Designing a small binder for lipoprotein NlpC

How can a small helical protein grip a surface made largely of loops, where arginines, hydroxyl groups and exposed backbone lie among leucines and aromatic rings? Polar groups that give up water need new partners, while nonpolar ones need a close fit. The surface here belongs to lipoprotein NlpC from Gammaproteobacteria. Every structure and binding effect below is calculated, and none is measured.

Target: MNVPLSSSPSFTNVYKEWKGTPYKLGGTTQKGIDCSAFVQVGFADVLNMQLPRTTAEQARKGKWVDIKALKKGDLVFFKTGRRLRHVGIYMGNSEFLHASTSQGVMISNLKNPYWQRTYWQARRITP

Starting binder: GDEEEDFLDLALEMVNQAIEAGNLNVERVLKRMREFAKEYGISKRAFARIFKRVVRKMMKSGGKNREAVRELIDKQPAFIAALDR

This is the structural model for those sequences.
Amino acid sequence: MNVPLSSSPSFTNVYKEWKGTPYKLGGTTQKGIDCSAFVQVGFADVLNMQLPRTTAEQARKGKWVDIKALKKGDLVFFKTGRRLRHVGIYMGNSEFLHASTSQGVMISNLKNPYWQRTYWQARRITP
Amino acid sequence: GDEEEDFLDLALEMVNQAIEAGNLNVERVLKRMREFAKEYGISKRAFARIFKRVVRKMMKSGGKNREAVRELIDKQPAFIAALDR
């Protein structure tokens, strides 16, 4: 009798669990979470890695990745205000998983003019 | 001060991301801005002033949402009064 393969953690499963979780400044839970804390959740759950708490610190981790070389799991960063930075997890096919300041946890598209206009850099963080 | 400008930037970020998602809801925007204002220590009077700046900047930027955003906000006076809560 063949035993089914066990489920592995994945960013798709993180999305399913957290979808619609509202945004909250400084939030770290399913009652409200900010963008960098949500990235921390994703990396802890999927990769068993601890990332720094803030977007600014996360933007300095790992190696820089050209937008044309993005792979699933890369962090994508945006300049969304004069001093505001935003972060998400690249999911492939121009999509990224993040906690939107307006919508909470959702998937957005890098080809959307707003995200194109605000795009800053990408980072690959691997063991 | 810097708190008010940081609050303005966060409010604009939120509104822009609502527009990106195709889901601009005035009541939700105002509720979120009230939560943000508490985090930055923004008084109710300053909140109302800064909200008008957010609206003005969104209207001046143009786009397909300008008229709808103006109409929704202008037609929600009871919600604006509820900023005191």

Each mutant is compared with the working design, the best so far, which begins as this 85-residue binder. Edits are always in the binder, and the partners they touch are in the target.

1. What does Q17A+E20D do? On binder helix 1, Q17 hydrogen-bonds to target S100, Y114 and the T101 backbone, and E20 to S108 and W115. Predicted binding is greatly reduced. D20 keeps both bonds and adds N112, but A17 only grazes the target, so the loss of glutamine's polar network is a likely cause.

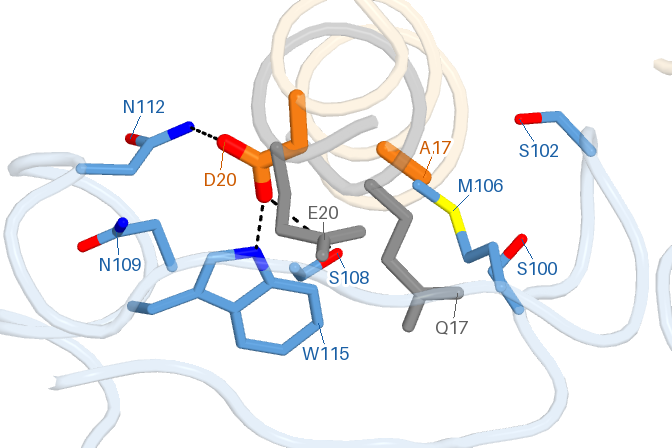
Q17A+E20D near target S100, S108 and W115, with old side chains gray, new ones orange and target residues blue. In every panel, a dashed line is a polar contact in that particular model; the discussion ignores those that don't recur across predictions.

2. How does D9G+N16L fare? D9 bonds to the target's R82 backbone and rests against L84, while N16 lies on Y114. The mutant ranks far worse and has no reliable placement. Glycine removes a hydrogen-bonding side chain and may loosen the helix, though N16L could contribute.

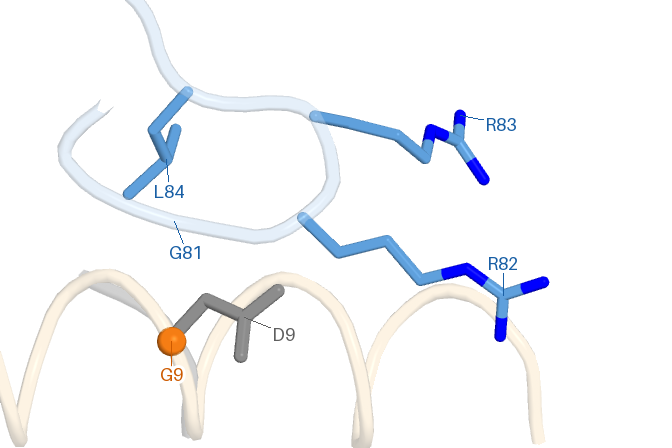
D9G beside target G81, R82, R83 and L84.

3. What about D6W+L10R? D6 forms a salt bridge with target R83, and L10 nestles against L25 and L84. Predicted affinity decreases sharply, leaving the binding mode uncertain. Removing an acid and pushing a positive charge among leucines could each be costly.

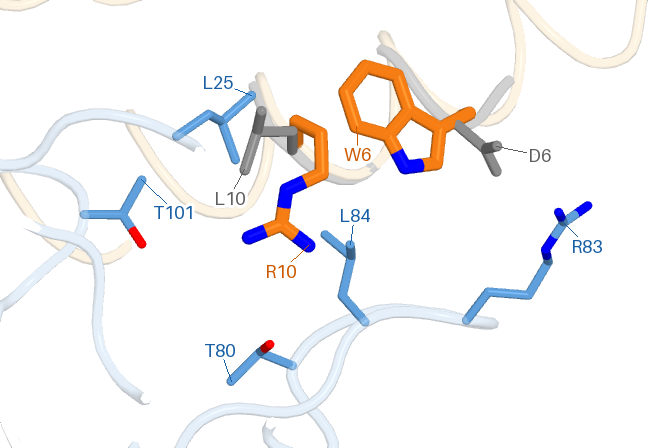
D6W+L10R near target L25, R83 and L84.

4. What follows from E20Q+F36V? E20 bonds to target S108 and W115, and F36, on helix 2, touches T101. This mutant ranks worse. Q20 bonds to N112 and W115, whereas V36 makes no lasting contact and binder E13 loses its bond to T101. Valine may be too short to replace the ring.

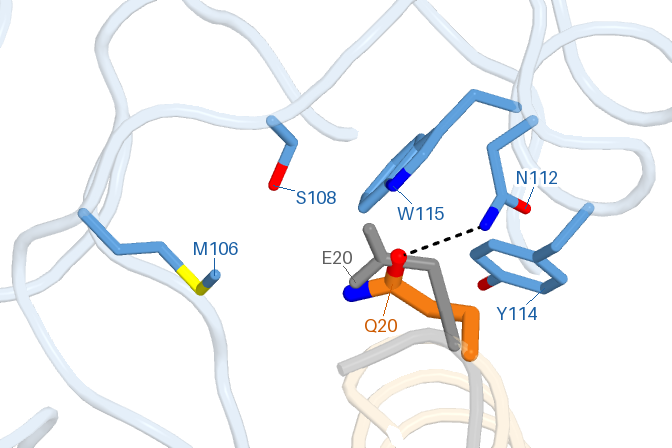
E20Q beside target S108, N112 and W115.

5. How does the site respond to E13R+F36Y? E13 hydrogen-bonds to target T80 and T101, the latter also touched by F36. Predicted binding is much reduced, and no dependable complex emerges. Arginine may be too long for the space between the threonines, but its effect cannot be separated from the tyrosine's.

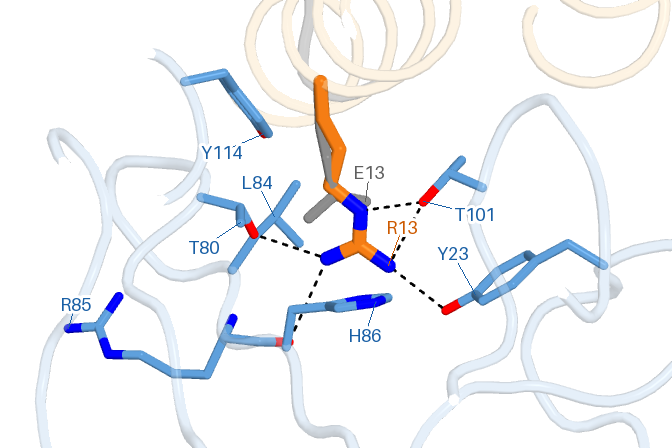
E13R among target T80, H86 and T101.

6. What happens with Q17I+F36I? Q17 bonds to target S100, Y114 and the T101 backbone, while F36 leans on T101. The result ranks far worse, with no trustworthy pose. Isoleucine's side chain, like alanine's, cannot hydrogen-bond, which probably matters at position 17.

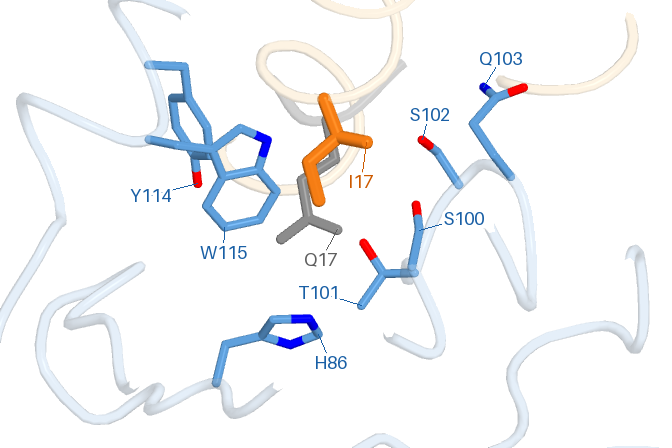
Q17I near target S100, T101 and Y114.

7. And D6S+F36I? D6 pairs with target R83, and F36 contacts T101. Predicted affinity decreases steeply. Neither new side chain holds steadily to the target, so the lost salt bridge and lost ring may both count.

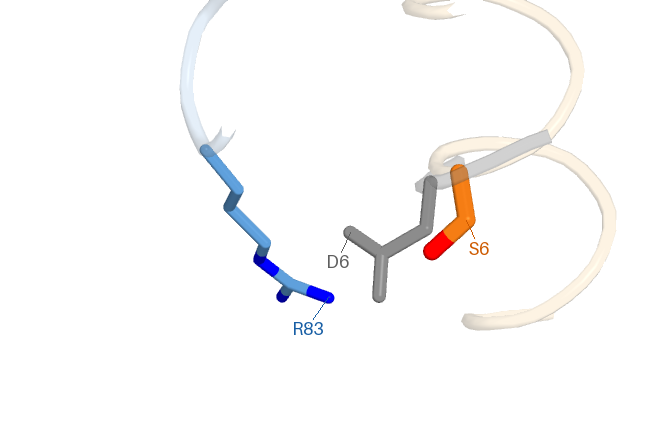
D6S beside target R83.

8. What is the effect of E13L+F36M? E13 bonds to target T80 and T101, and F36 adjoins T101. Predicted binding is strongly reduced, and the binder cannot be placed with confidence. Leucine would leave the threonine hydroxyls without their partner, although methionine may share the blame.

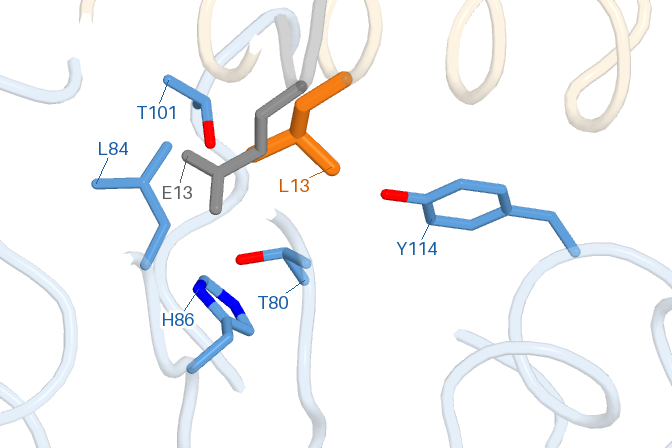
E13L near target T80, L84 and T101.

9. Where does E13D+Q17L lead? Between them, E13 and Q17 bond to target T80, S100, T101 and Y114. The pair ranks far worse and yields no credible pose. Aspartate keeps the charge but may fall short, while leucine offers no polar tip.

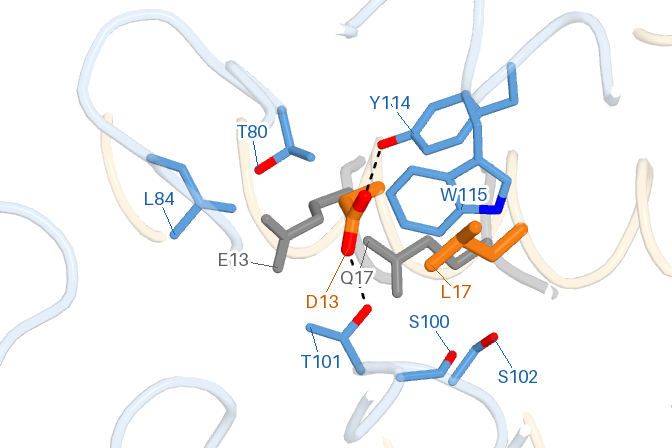
E13D+Q17L near target T80, S100, T101 and Y114.

10. What comes of R28K+E39L? On helix 2, R28 brushes target S102 and Q103, and E39 lies against L25. Predicted binding is essentially unchanged, so the working design stays. K28 has no steady partner and L39 still meets L25, suggesting that this contact does not need the acid.

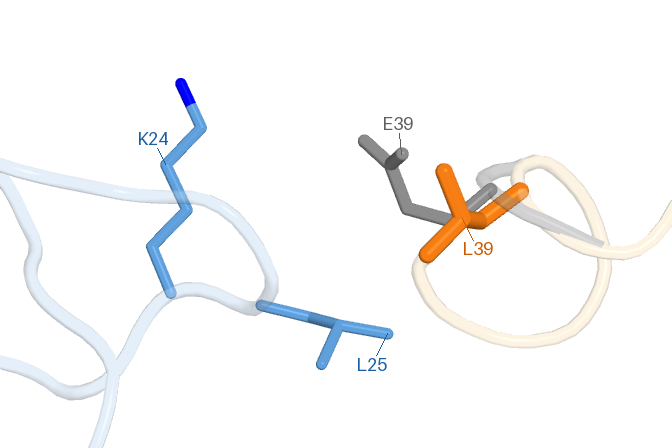
E39L beside target K24 and L25.

11. How does E13F+R28H compare? E13 bonds to target T80 and T101, while R28 only skims S102 and Q103. Predicted affinity decreases greatly, with no convincing arrangement. Since R28 contributes little contact, a bulky nonpolar ring at 13 is the likelier cause.

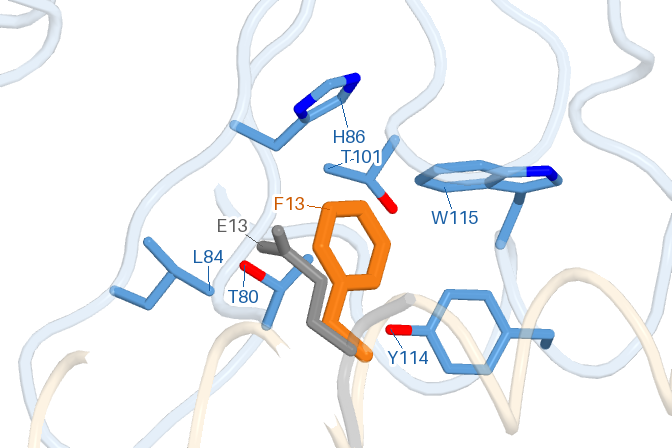
E13F near target T80, H86 and T101.

12. What does E13H+E39D bring? E13 links target T80 and T101, and E39 touches L25. The mutant ranks far worse. H13 bonds to T101 and Y114 instead, D39 pairs with K24, and binder Q17 loses the T101 backbone. The new bonds apparently fail to repay that rearrangement.

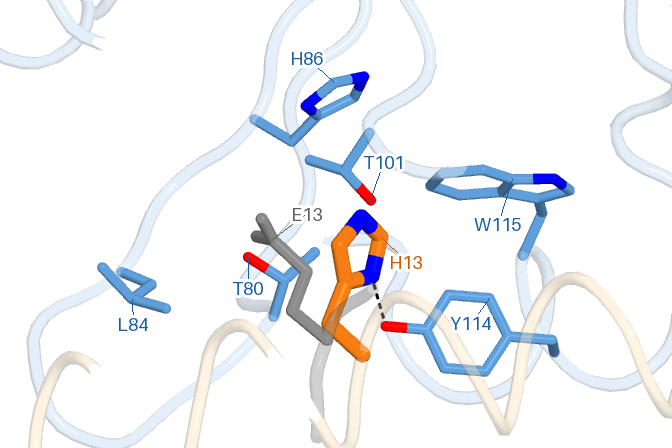
H13 replacing E13 near target T80, T101 and Y114.

13. What about E13Y+R32Y? E13 bonds to target T80 and T101, while R32, on helix 2, grazes P22, Y23 and T101. Predicted binding is heavily reduced, and the pose is unresolved. Despite its hydroxyl, tyrosine may be too bulky at 13, though the other edit clouds this reading.

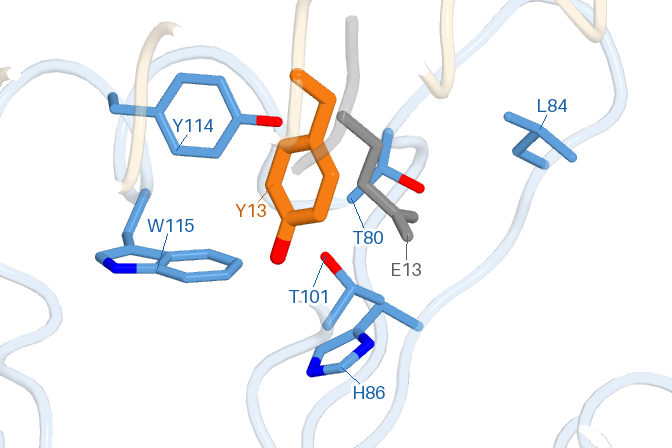
E13Y near target T80, T101 and W115.

14. What results from M14T+R32K? M14 sits against target T101 and S102, and R32 has only glancing contacts around Y23. Predicted binding is improved, and this becomes the working design. T14 keeps its packing and bonds to T101, which loses its bond to binder E13 but gains one to Q17. K32 bonds to the Y23 backbone. Either edit may help by supplying a polar partner.

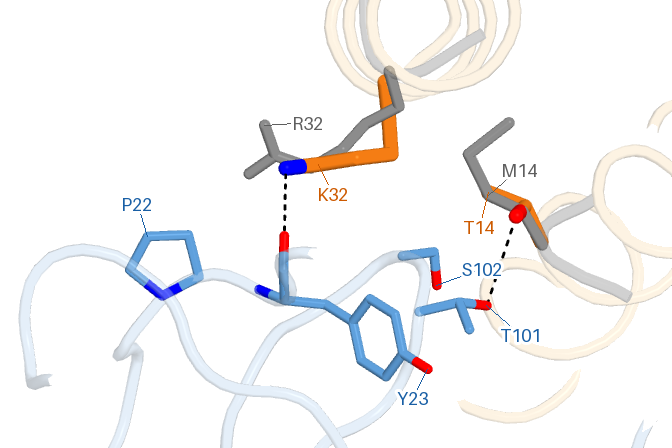
M14T+R32K near target Y23, T101 and S102.

15. How does A21E+R28K do? A21, on helix 1, touches target Q103, and R28 lies loosely near S102 and Q103. Predicted affinity decreases. K28 hardly engages, while E21 takes over the bonds that binder E20 made to S108 and W115. The neighboring acids may simply compete for partners.

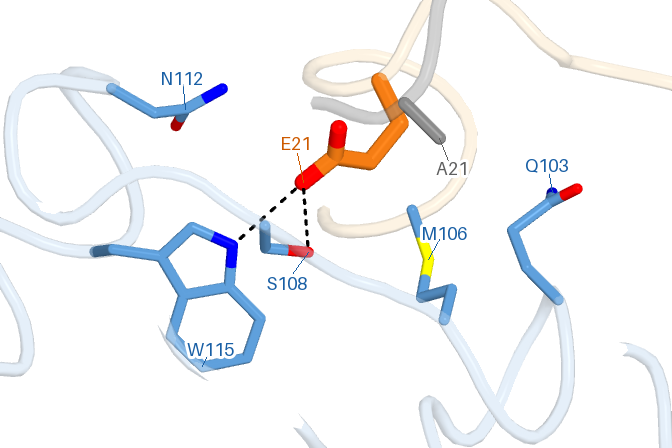
A21E near target Q103, S108 and W115.

16. What changes with D9E+A21M? D9 bonds to the target's R82 backbone, and A21 meets Q103. This mutant ranks worse. E9 adds a salt bridge to R82 and M21 reaches M106, but binder N23 loses its hold on Q103. Crowding by methionine is possible, though the contacts do not clearly explain the result.

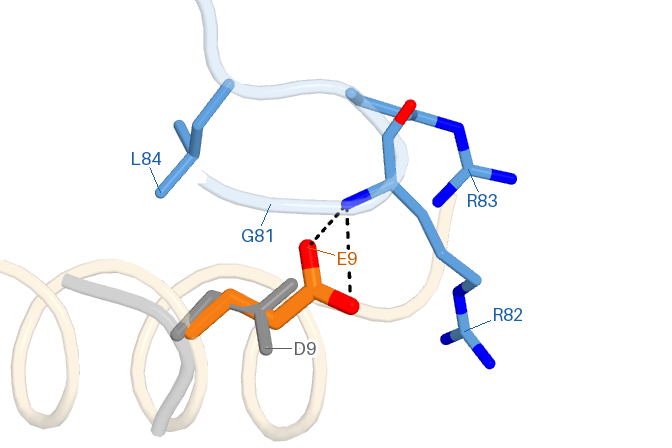
D9E beside target G81, R82 and L84.

17. And K32L+F36V? K32 bonds to the target's Y23 backbone, and F36 now rests on Y23 and L25. Predicted binding is greatly reduced. L32 touches S102, V36 has no stable contact, and binder L10 and E39 both leave L25. The grip on this loop seems to unravel.

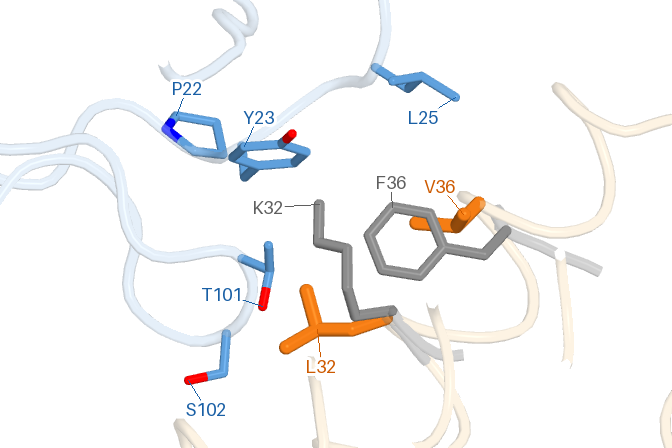
K32L+F36V near target Y23, L25 and S102.

18. What does D9R+E13Q do? D9 holds the target's R82 backbone, and E13 bonds to T80. Predicted affinity decreases sharply, and no reliable pose appears. R9 would bring positive charge close to target R82 and R83, a plausible cause, although neither edit is tested alone.

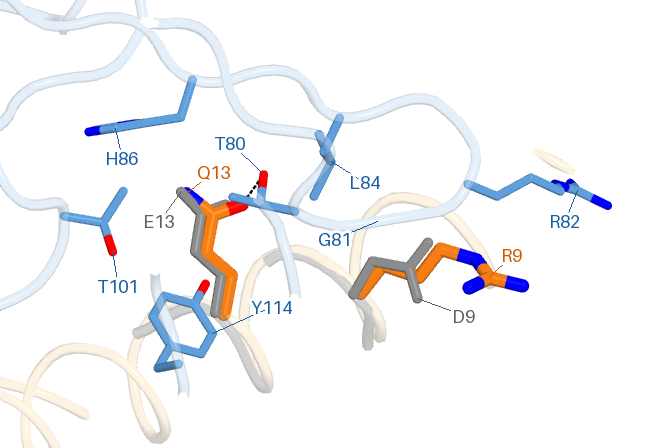
D9R+E13Q near target T80, R82 and L84.

19. How does E13Q+Q17E fare? E13 bonds to target T80, and Q17 to S100, T101 and Y114. The mutant ranks better and becomes the working design. Q13 keeps T80 and adds H86, while E17 bonds to S100 and T101, including its backbone. The swap preserves length and net charge and may place the acid better, even though binder E20 loses its bonds to S108 and W115. It also suggests that E13Q was not by itself the trouble in mutant 18.

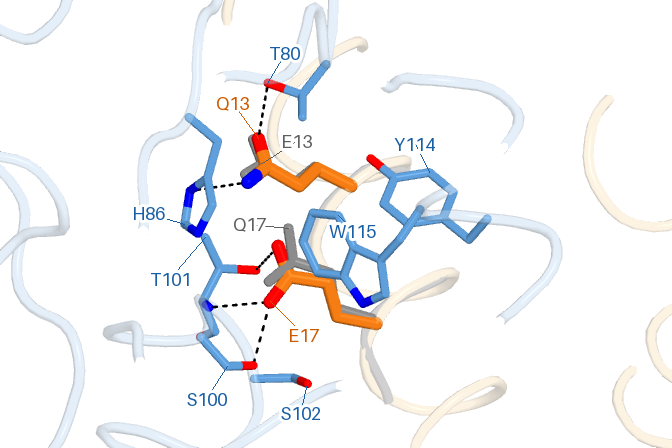
E13Q+Q17E near target T80, H86, S100 and T101.

The best design overall carries E13Q+M14T+Q17E+R32K, ranks better than the start and has a confidently modelled interface.

Final binder: GDEEEDFLDLALQTVNEAIEAGNLNVERVLKKMREFAKEYGISKRAFARIFKRVVRKMMKSGGKNREAVRELIDKQPAFIAALDR

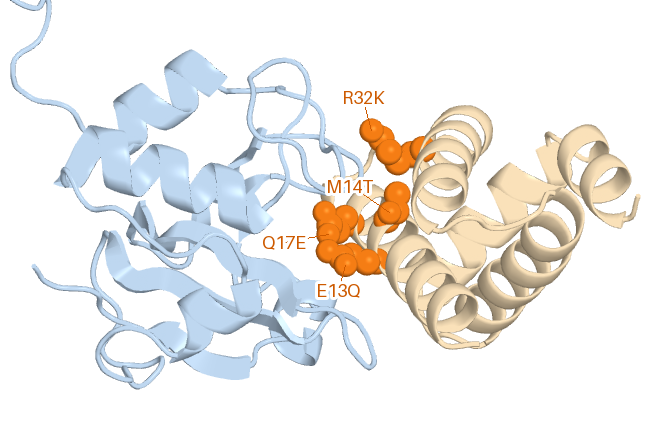
The final complex, with the target pale blue, the binder pale orange and side chains changed from the start as orange spheres.

What does this target want from a binder? Edits came in pairs, so individual preferences are inferences. The predictions favor a polar core on helix 1: Q13 and E17, with their medium-length hydrogen-bonding side chains, and the smaller T14, together meeting target T80, H86, S100 and T101. They also favor keeping acidic D2, D6 and D9 toward target R82 and R83, and nonpolar L10 against L25 and L84. On helix 2, they favor K32 at the target's Y23 backbone and the F36 ring on Y23 and L25, while positions 28 and 39 look more tolerant.

The predictions disfavor nonpolar residues at binder positions 13 and 17, and rings, arginine or the shorter aspartate at 13. Arginine at 9 or 10, larger residues at 21 and every tested replacement of F36 also appear only in mutants that rank worse.